# Mutational analysis of a minibinder against a HypC/HybG/HupF chaperone

The surface that the binder covers takes in the target's N-terminal loop, a neighbouring group of strands and loops, and a helix bearing both hydrophobic and acidic side chains. The target is a HypC/HybG/HupF family hydrogenase formation chaperone from Gammaproteobacteria, and the binder is an 86-residue helical protein that meets it with its first and third helices.

Target sequence: MCFATPEQVVALGPGFAMIERGGERLPILLHLLDEPVGLGDWLAVQAQRYAVAKLSDGEAQELLDLYQQIDRHLLYQDGVVE

Starting binder sequence: SNDDDDDLILILIIFKTQKSINQKVEDFLQNNDDDDDDEADELRSMIRKIIKIFSDILKQADDDQKPLIAVLKVAIRQLKANLKLI

The predicted pose of the binder on its target:
Amino acid sequence: MCFATPEQVVALGPGFAMIERGGERLPILLHLLDEPVGLGDWLAVQAQRYAVAKLSDGEAQELLDLYQQIDRHLLYQDGVVE
Amino acid sequence: SNDDDDDLILILIIFKTQKSINQKVEDFLQNNDDDDDDEADELRSMIRKIIKIFSDILKQADDDQKPLIAVLKVAIRQLKANLKLI
Repeated sequence: MCFATPEQVVALGPGFAMIERGGERLPILLHLLDEPVGLGDWLAVQAQRYAVAKLSDGEAQELLDLYQQIDRHLLYQDGVVE
Repeated sequence: SNDDDDDLILILIIFKTQKSINQKVEDFLQNNDDDDDDEADELRSMIRKIIKIFSDILKQADDDQKPLIAVLKVAIRQLKANLKLI
């Protein structure tokens, strides 16, 4: 999916956060953010590589709900939403 | 027309637009430094116009349109991040 996805921080390191996806931890670069990141924070993650925004719990939940609605449609995609 | 369905359609258009911009930015970055300042300026101009459009939609959104508001806020931040990359 090319739109930034909500991901939750499970661990922190210098300049990066670890998020968990499919049972695997992925490092996410934080250099584009203007604010500190803590454990359990929600991030909008682009390209599985870097955070573009810190999300409130409400914003993250709205995006998660949307992706669940859209996932049924991704099986029929024509290159619009992956 | 159904307001919830109209919001979802708009959200999908926003997703499609963001996907297209992300691809253009990635393609621009992968072409190394061709020193094509005109290409970079065109892409920046396009991104700034889309930020304006999304910002105007966000400004007019009802407080009840929470999914649309969330998508617009993230899309604008993602576009601004793309500007930093080019």

All structures are computed, and each change in binding reflects how a structure prediction model scores the interface, not a measurement. Every candidate is made from, and compared with, the current lead, which is initially the starting binder. All mutations are in the binder.

## 1. Position 19

The first candidate changes lysine 19 to serine in the first helix, where the lysine rests against the target's Cys2. Predicted affinity is essentially unchanged, and the starting binder remains the lead. Serine keeps the Cys2 contact, suggesting that the long, charged side chain adds little in this setting.

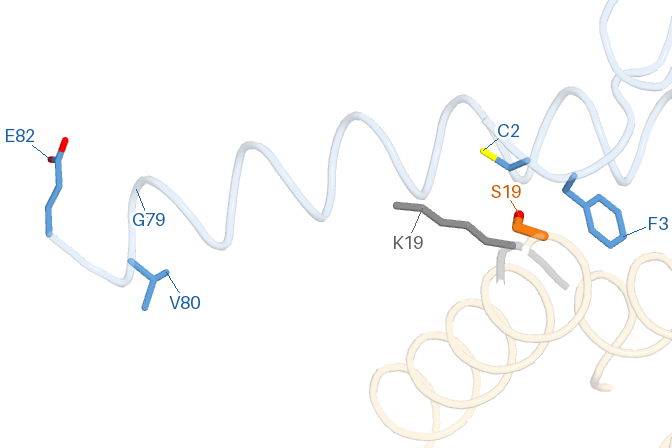
Lysine 19 to serine near the target's Cys2 and Phe3, with the old side chain in gray, the new one in orange and target residues in blue. Dashes in these pictures mark polar contacts in a single prediction; the description keeps to bonds found in a majority of the models.

## 2. Positions 16 and 74

This candidate combines lysine 16 to arginine with valine 74 to glutamine. Lys16 has no consistent contact with the target, while Val74, in the third helix, lies against the target's Phe3 and Ala44. Predicted affinity decreases sharply, and the pair is discarded. The model cannot place the binder reliably, so no new contacts can be described. A polar amide in a hydrophobic site is a plausible cause, although the mutations are not tested separately.

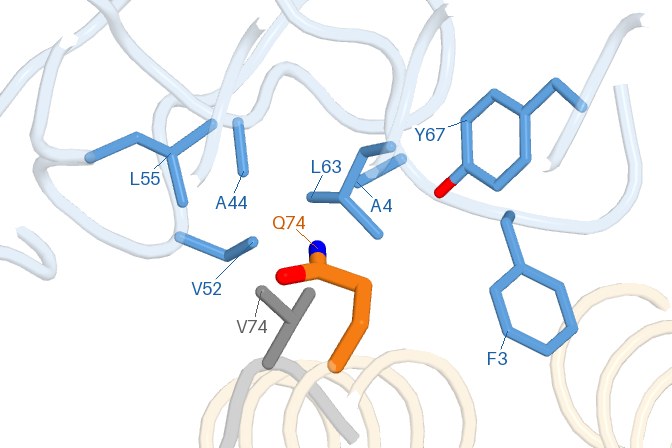
Valine 74 to glutamine, with the target's Phe3, Ala4 and Ala44.

## 3. Position 66

Lys66, which sits against the target's Glu62, is the site of the next mutation, lysine 66 to arginine. The score is about level, and the lead stands. Arginine only grazes Glu62, while the binder's Leu85 gains contact with the target's Leu32. Retaining the positive charge may explain why little changes.

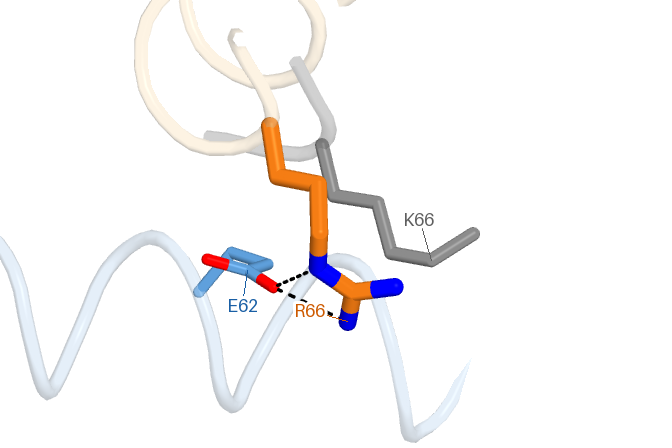
Lysine 66 to arginine beside the target's Glu62.

## 4. Positions 8 and 67

Here leucine 8 to phenylalanine accompanies proline 67 to glutamine. Both original residues lie at the margin of the target helix, Leu8 brushing Leu66 and Gln69, and Pro67 brushing Glu62 and Leu66. Predicted binding is much as before, so neither mutation is kept. Phe8 settles against the target's Leu66 and Ile70, and Gln67 against Glu62 and Leu66, but the closer contact brings no evident benefit.

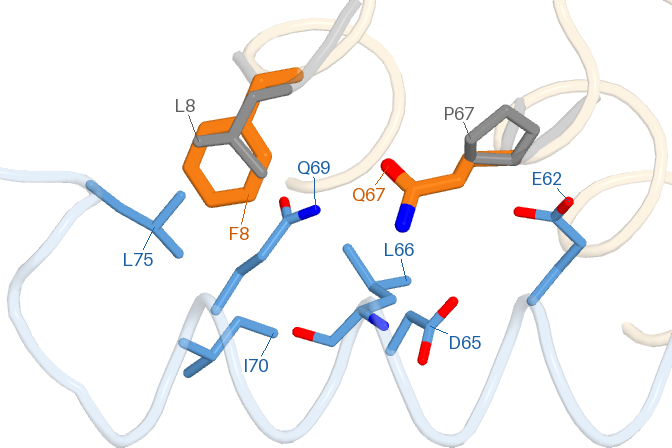
Leucine 8 to phenylalanine and proline 67 to glutamine, with the target's Glu62, Leu66, Gln69 and Ile70.

## 5. Positions 8 and 15

Leucine 8 to phenylalanine is now paired with phenylalanine 15 to methionine. Whereas Leu8 hardly reaches the target helix, Phe15 nestles among the target's Phe3, Tyr67 and Ile70. The combination is predicted to strengthen binding and becomes the current lead.

Met15 keeps those partners, and Phe8 now spans the target's Leu66, Gln69, Ile70 and His73. The binder's Lys84 also forms a salt bridge with the target's Asp34. Flexible methionine may let the ring at position 8 seat more fully, but neither mutation can be credited alone.

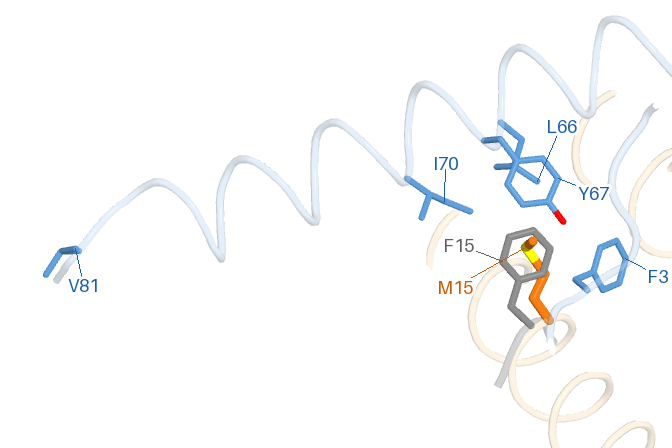
Phenylalanine 15 to methionine among the target's Phe3, Leu66, Tyr67 and Ile70.

## 6. Position 19

Lysine 19 to serine is tried in the new lead, where the lysine lies against the target's Met1. Predicted affinity increases, and the serine is carried forward. Ser19 hydrogen bonds to the backbone of the target's Phe3, although the Lys84 salt bridge disappears. The same mutation formed no such bond in the starting binder, so its value probably depends on how the surrounding residues position the helix.

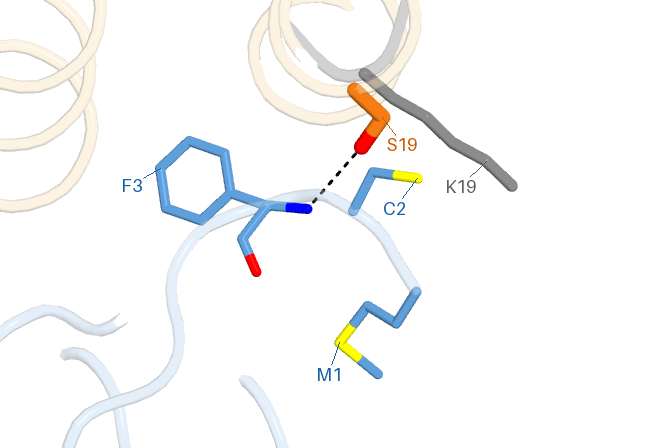
Lysine 19 to serine beside the target's Met1, Cys2 and Phe3.

## 7. Position 81

The next mutation, alanine 81 to lysine, replaces a small third-helix residue facing the target's Val52. This candidate is far inferior by the score and is dropped. Lysine keeps the Val52 contact and reaches the target's Leu32, hydrogen bonding to its backbone. However, the binder's Lys84 loses its own bond to that backbone, Gln78 leaves the target's Phe3, and Leu85 leaves Tyr50. The longer side chain seems to displace its neighbours.

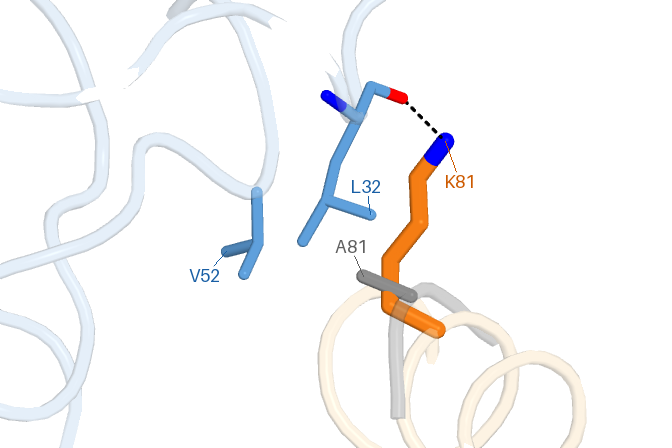
Alanine 81 to lysine, with the target's Leu32 and Val52.

## 8. Position 8

Phenylalanine 8 to isoleucine alters the residue covering the target's Leu66, Gln69, Ile70 and His73. The mutation is predicted to weaken binding greatly, and Phe8 stays. Isoleucine retains Gln69 and His73 but loses the hydrophobic Leu66 and Ile70, which suggests that the ring's reach matters. The Lys84 salt bridge returns without rescuing the score.

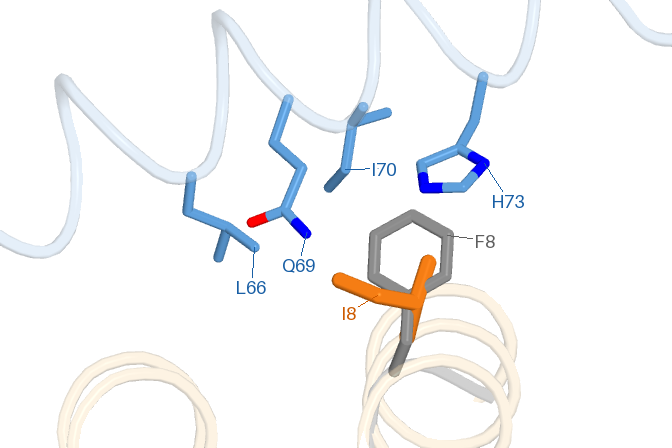
Phenylalanine 8 to isoleucine, with the target's Leu66, Gln69, Ile70 and His73.

## 9. Position 67

In this candidate, proline 67 to leucine changes a residue that only skims the target's Glu62. Predicted affinity decreases, so the proline is retained. Leucine makes fuller contact with the target's Glu62 and Leu66, and these contacts do not explain the decline.

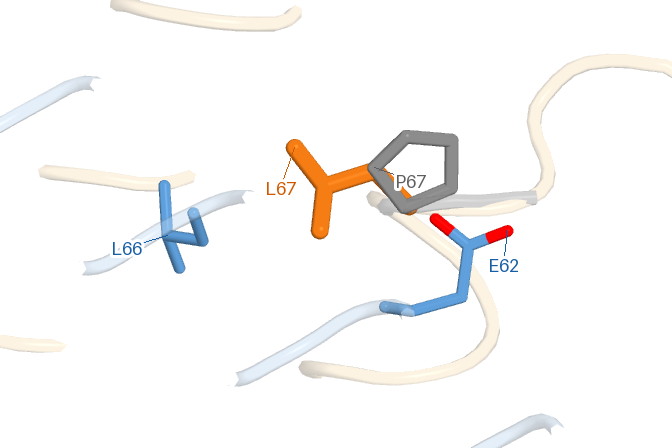
Proline 67 to leucine near the target's Glu62 and Leu66.

## 10. Positions 29 and 41

Leucine 29 to alanine, in the first helix, comes with aspartate 41 to lysine, in the second. Neither original residue regularly meets the target. The score hardly moves, and the lead is unchanged. Both replacements also stay clear of the interface, which probably explains the result, although the binder's Leu85 loses contact with the target's Tyr50.

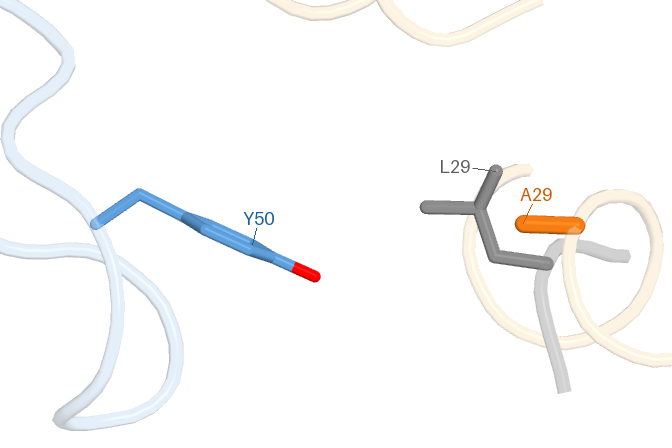
Leucine 29 to alanine, shown with the target's Tyr50.

## 11. Position 19

Serine 19 to arginine replaces the residue that hydrogen bonds to the target's Phe3 backbone. The candidate is inferior by the score and is set aside. Arginine lies along the target's Met1 and Cys2 without making that bond. Like lysine, it may be too long to engage a backbone so close by.

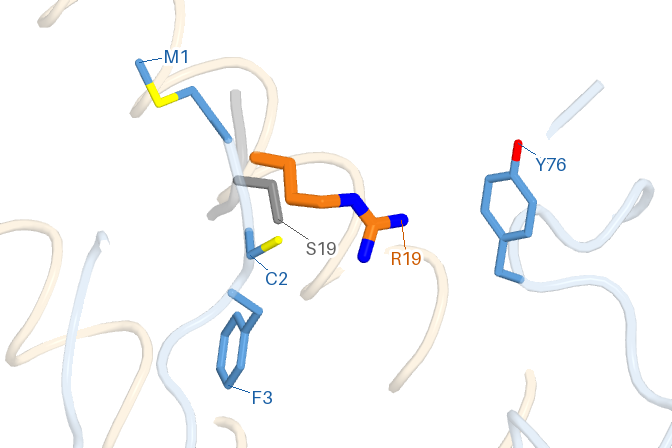
Serine 19 to arginine beside the target's Met1, Cys2 and Phe3.

## 12. Position 73

The binder's Lys73 makes only glancing contact with the target's Glu59, and this candidate changes lysine 73 to glutamine. Weaker binding is predicted, and the lysine stays. Glutamine touches Glu59 just as lightly, so the cost may come from removing a positive charge near an acidic patch, an attraction that needs no close packing.

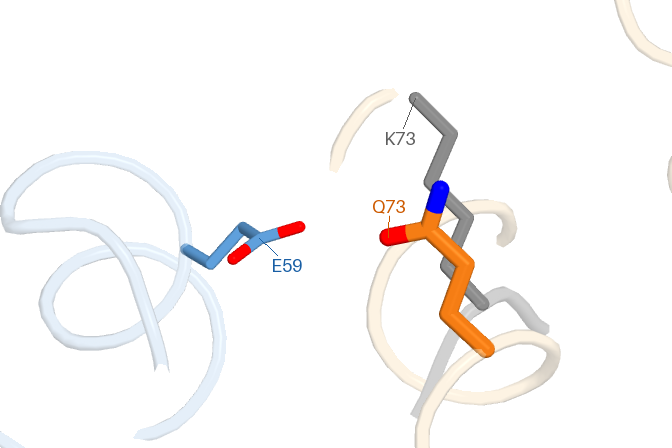
Lysine 73 to glutamine near the target's Glu59.

## 13. Position 75

Alanine 75 to threonine enlarges a side chain that sits directly against the target's Phe3. Predicted affinity falls steeply, and alanine is kept. Threonine scarcely meets the ring, the binder's Gln78 loses it too, and Phe8 separates from the target's Leu66. A branched, partly polar residue probably cannot fit here without shifting the binder.

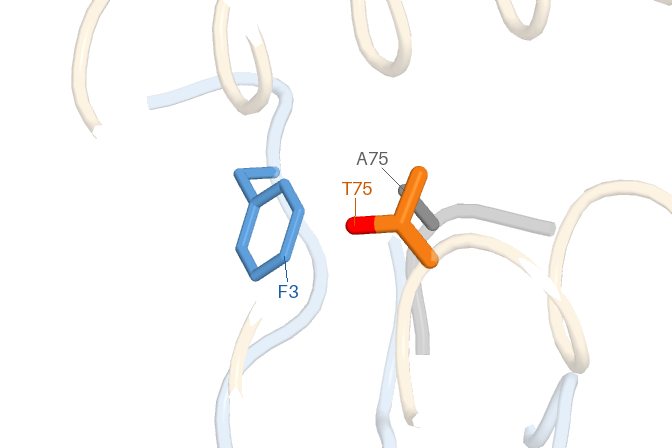
Alanine 75 to threonine beside the target's Phe3.

## 14. Position 70

The binder's Ala70 lies just within reach of the target's Glu62, and the mutation here is alanine 70 to aspartate. It is predicted to weaken binding and is not adopted. Aspartate presses against Glu62, bringing its negative charge close to both that residue and Glu59, while Phe8 loses the target's Leu66. Repulsion likely outweighs the binder's new bonds from Arg77 to the target's Glu59 and Lys54 backbone.

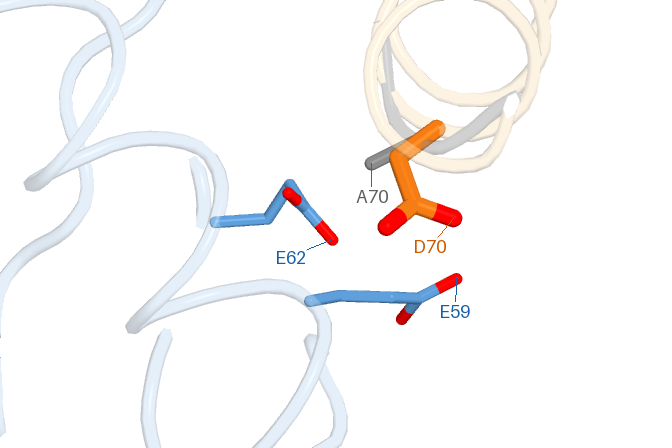
Aspartate replacing alanine 70, with the target's Glu59 and Glu62.

## 15. Position 70

Alanine 70 to valine alters the same light contact with the target's Glu62. This candidate is far superior by the score and becomes the current lead. Valine fits against both Glu59 and Glu62, and the binder's Lys84 regains its salt bridge with Asp34. Glutamate side chains have nonpolar stems, and valine probably fills the space beside them without the charge penalty of aspartate.

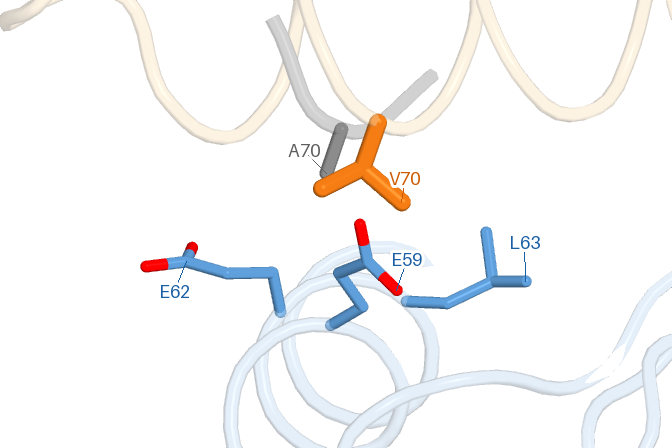
Alanine 70 to valine, with the target's Glu59, Glu62 and Leu63.

## 16. Positions 75 and 78

Alanine 75 to glutamate is combined with glutamine 78 to tyrosine. Both original residues touch the target's Phe3, and Gln78 also lies against Ala4 and hydrogen bonds to its backbone. A large decrease in predicted affinity follows, and both mutations are discarded.

Glu75 finds no lasting partner, while Tyr78 moves to the target's Ala44, Gln46 and Val52 and bonds to the Val45 backbone. The first helix shifts as well: Leu12, Asn22 and Glu26 gain contacts, but Gln18 and Ser19 lose their hold on the target's N-terminal loop. Disruption around Phe3 is the likely cause, though either mutation could be responsible.

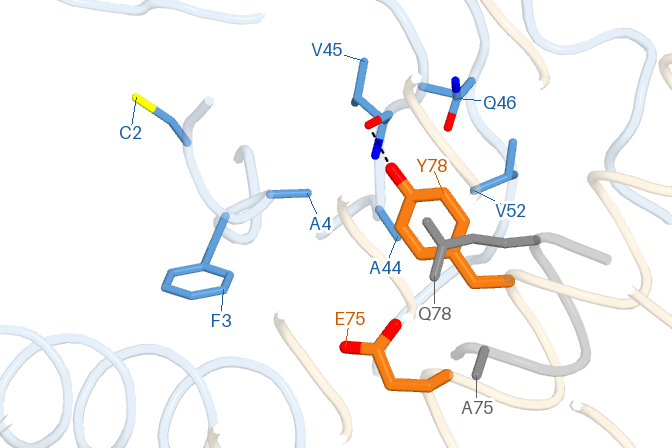
Glutamine 78 to tyrosine and alanine 75 to glutamate, with the target's Phe3, Ala4, Ala44, Val45, Gln46 and Val52.

## 17. Positions 23 and 67

This candidate pairs glutamine 23 to glutamate with proline 67 to glutamine. Gln23 hydrogen bonds to the target's Met1 backbone, and Pro67 lightly touches Glu62. Predicted affinity holds about steady, leaving the lead in place. Glu23 trades its bond for contact with Cys2, while Gln67 meets the target's Glu62 and Leu66 and bonds to the Glu62 backbone. The binder's Lys84 loses its bonds to Leu32 and Asp34, so gains and losses may cancel.

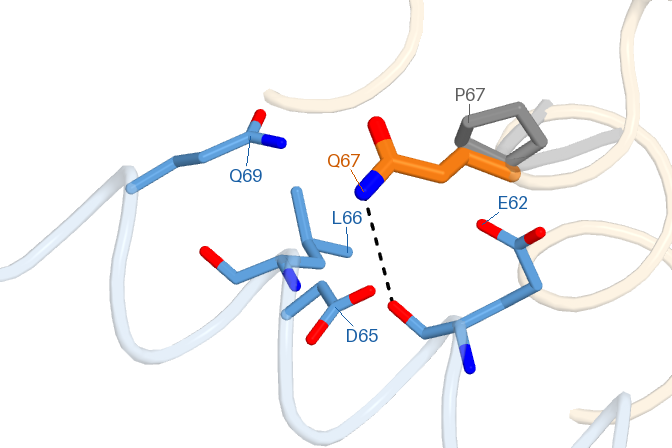
Proline 67 to glutamine, with the target's Glu62 and Leu66.

## 18. Positions 12 and 81

Leucine 12 to isoleucine accompanies alanine 81 to lysine. Leu12 rests on the target's Ile70, and Ala81 on Val52. Much weaker binding is predicted, and the pair is not kept. Ile12 preserves its contact, while Lys81 again engages the target's Leu32 and Val52, and Lys84 loses both Leu32 and Asp34. Lys81 is the likelier cause, since it produced a large decline alone in candidate 7.

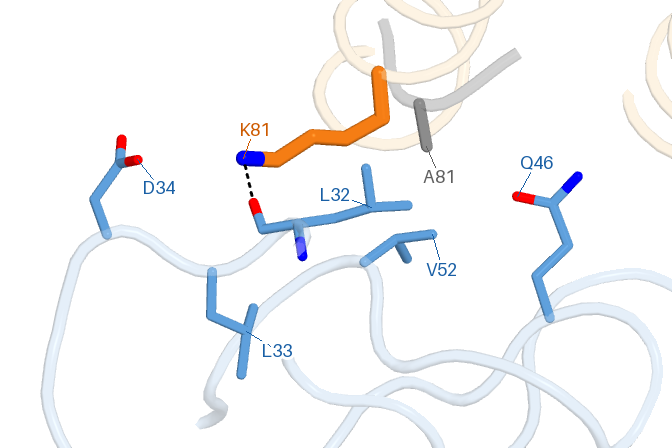
Alanine 81 to lysine among the target's Leu32, Asp34 and Val52.

## The resulting design

Candidate 15 is the best overall, with a confidently modelled interface and far stronger predicted binding than the starting binder. It carries leucine 8 to phenylalanine, phenylalanine 15 to methionine, lysine 19 to serine and alanine 70 to valine.

Final binder sequence: SNDDDDDFILILIIMKTQSSINQKVEDFLQNNDDDDDDEADELRSMIRKIIKIFSDILKQADDDQKPLIVVLKVAIRQLKANLKLI

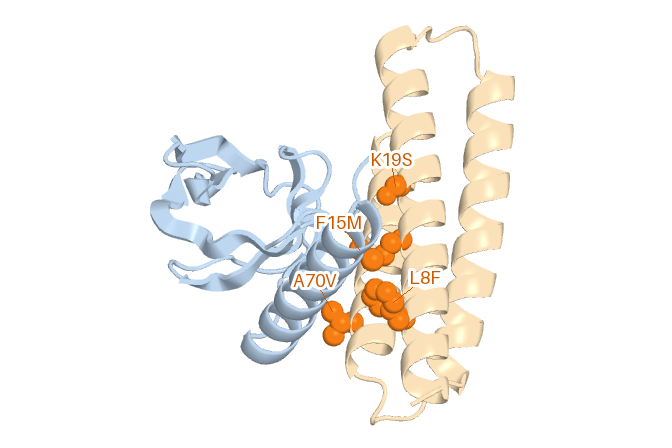
The final complex, with the target in pale blue, the binder in pale orange and the side chains that differ from the start as orange spheres.

## What the target asks of a binder

The predictions favor a close, largely hydrophobic enclosure of the target's Phe3, formed by the binder's Met15, Gln18, Val71, Val74, Ala75 and Gln78. Position 75 fares best as alanine. Nearby, they favor short Ser19 over lysine or arginine when it can bond to the target backbone, as Asn22, Gln23 and Gln78 also do.

Along the target helix, the modelled interface prefers an aromatic ring at binder position 8, covering Leu66 and Ile70 alongside Ile11, Leu12 and Met15. Beside the target's Glu59 and Glu62, it prefers a compact nonpolar residue at position 70 and a positive charge at 73. Against the target's Val52, position 81 is best left small.

The predictions disfavor added bulk at binder positions 75 and 81, negative charge at 70, isoleucine at 8, leucine at 67 and, less certainly, a polar residue at 74. Extra contacts alone are a poor guide: the salt bridge from the binder's Lys84 to the target's Asp34 appears in both superior and inferior candidates.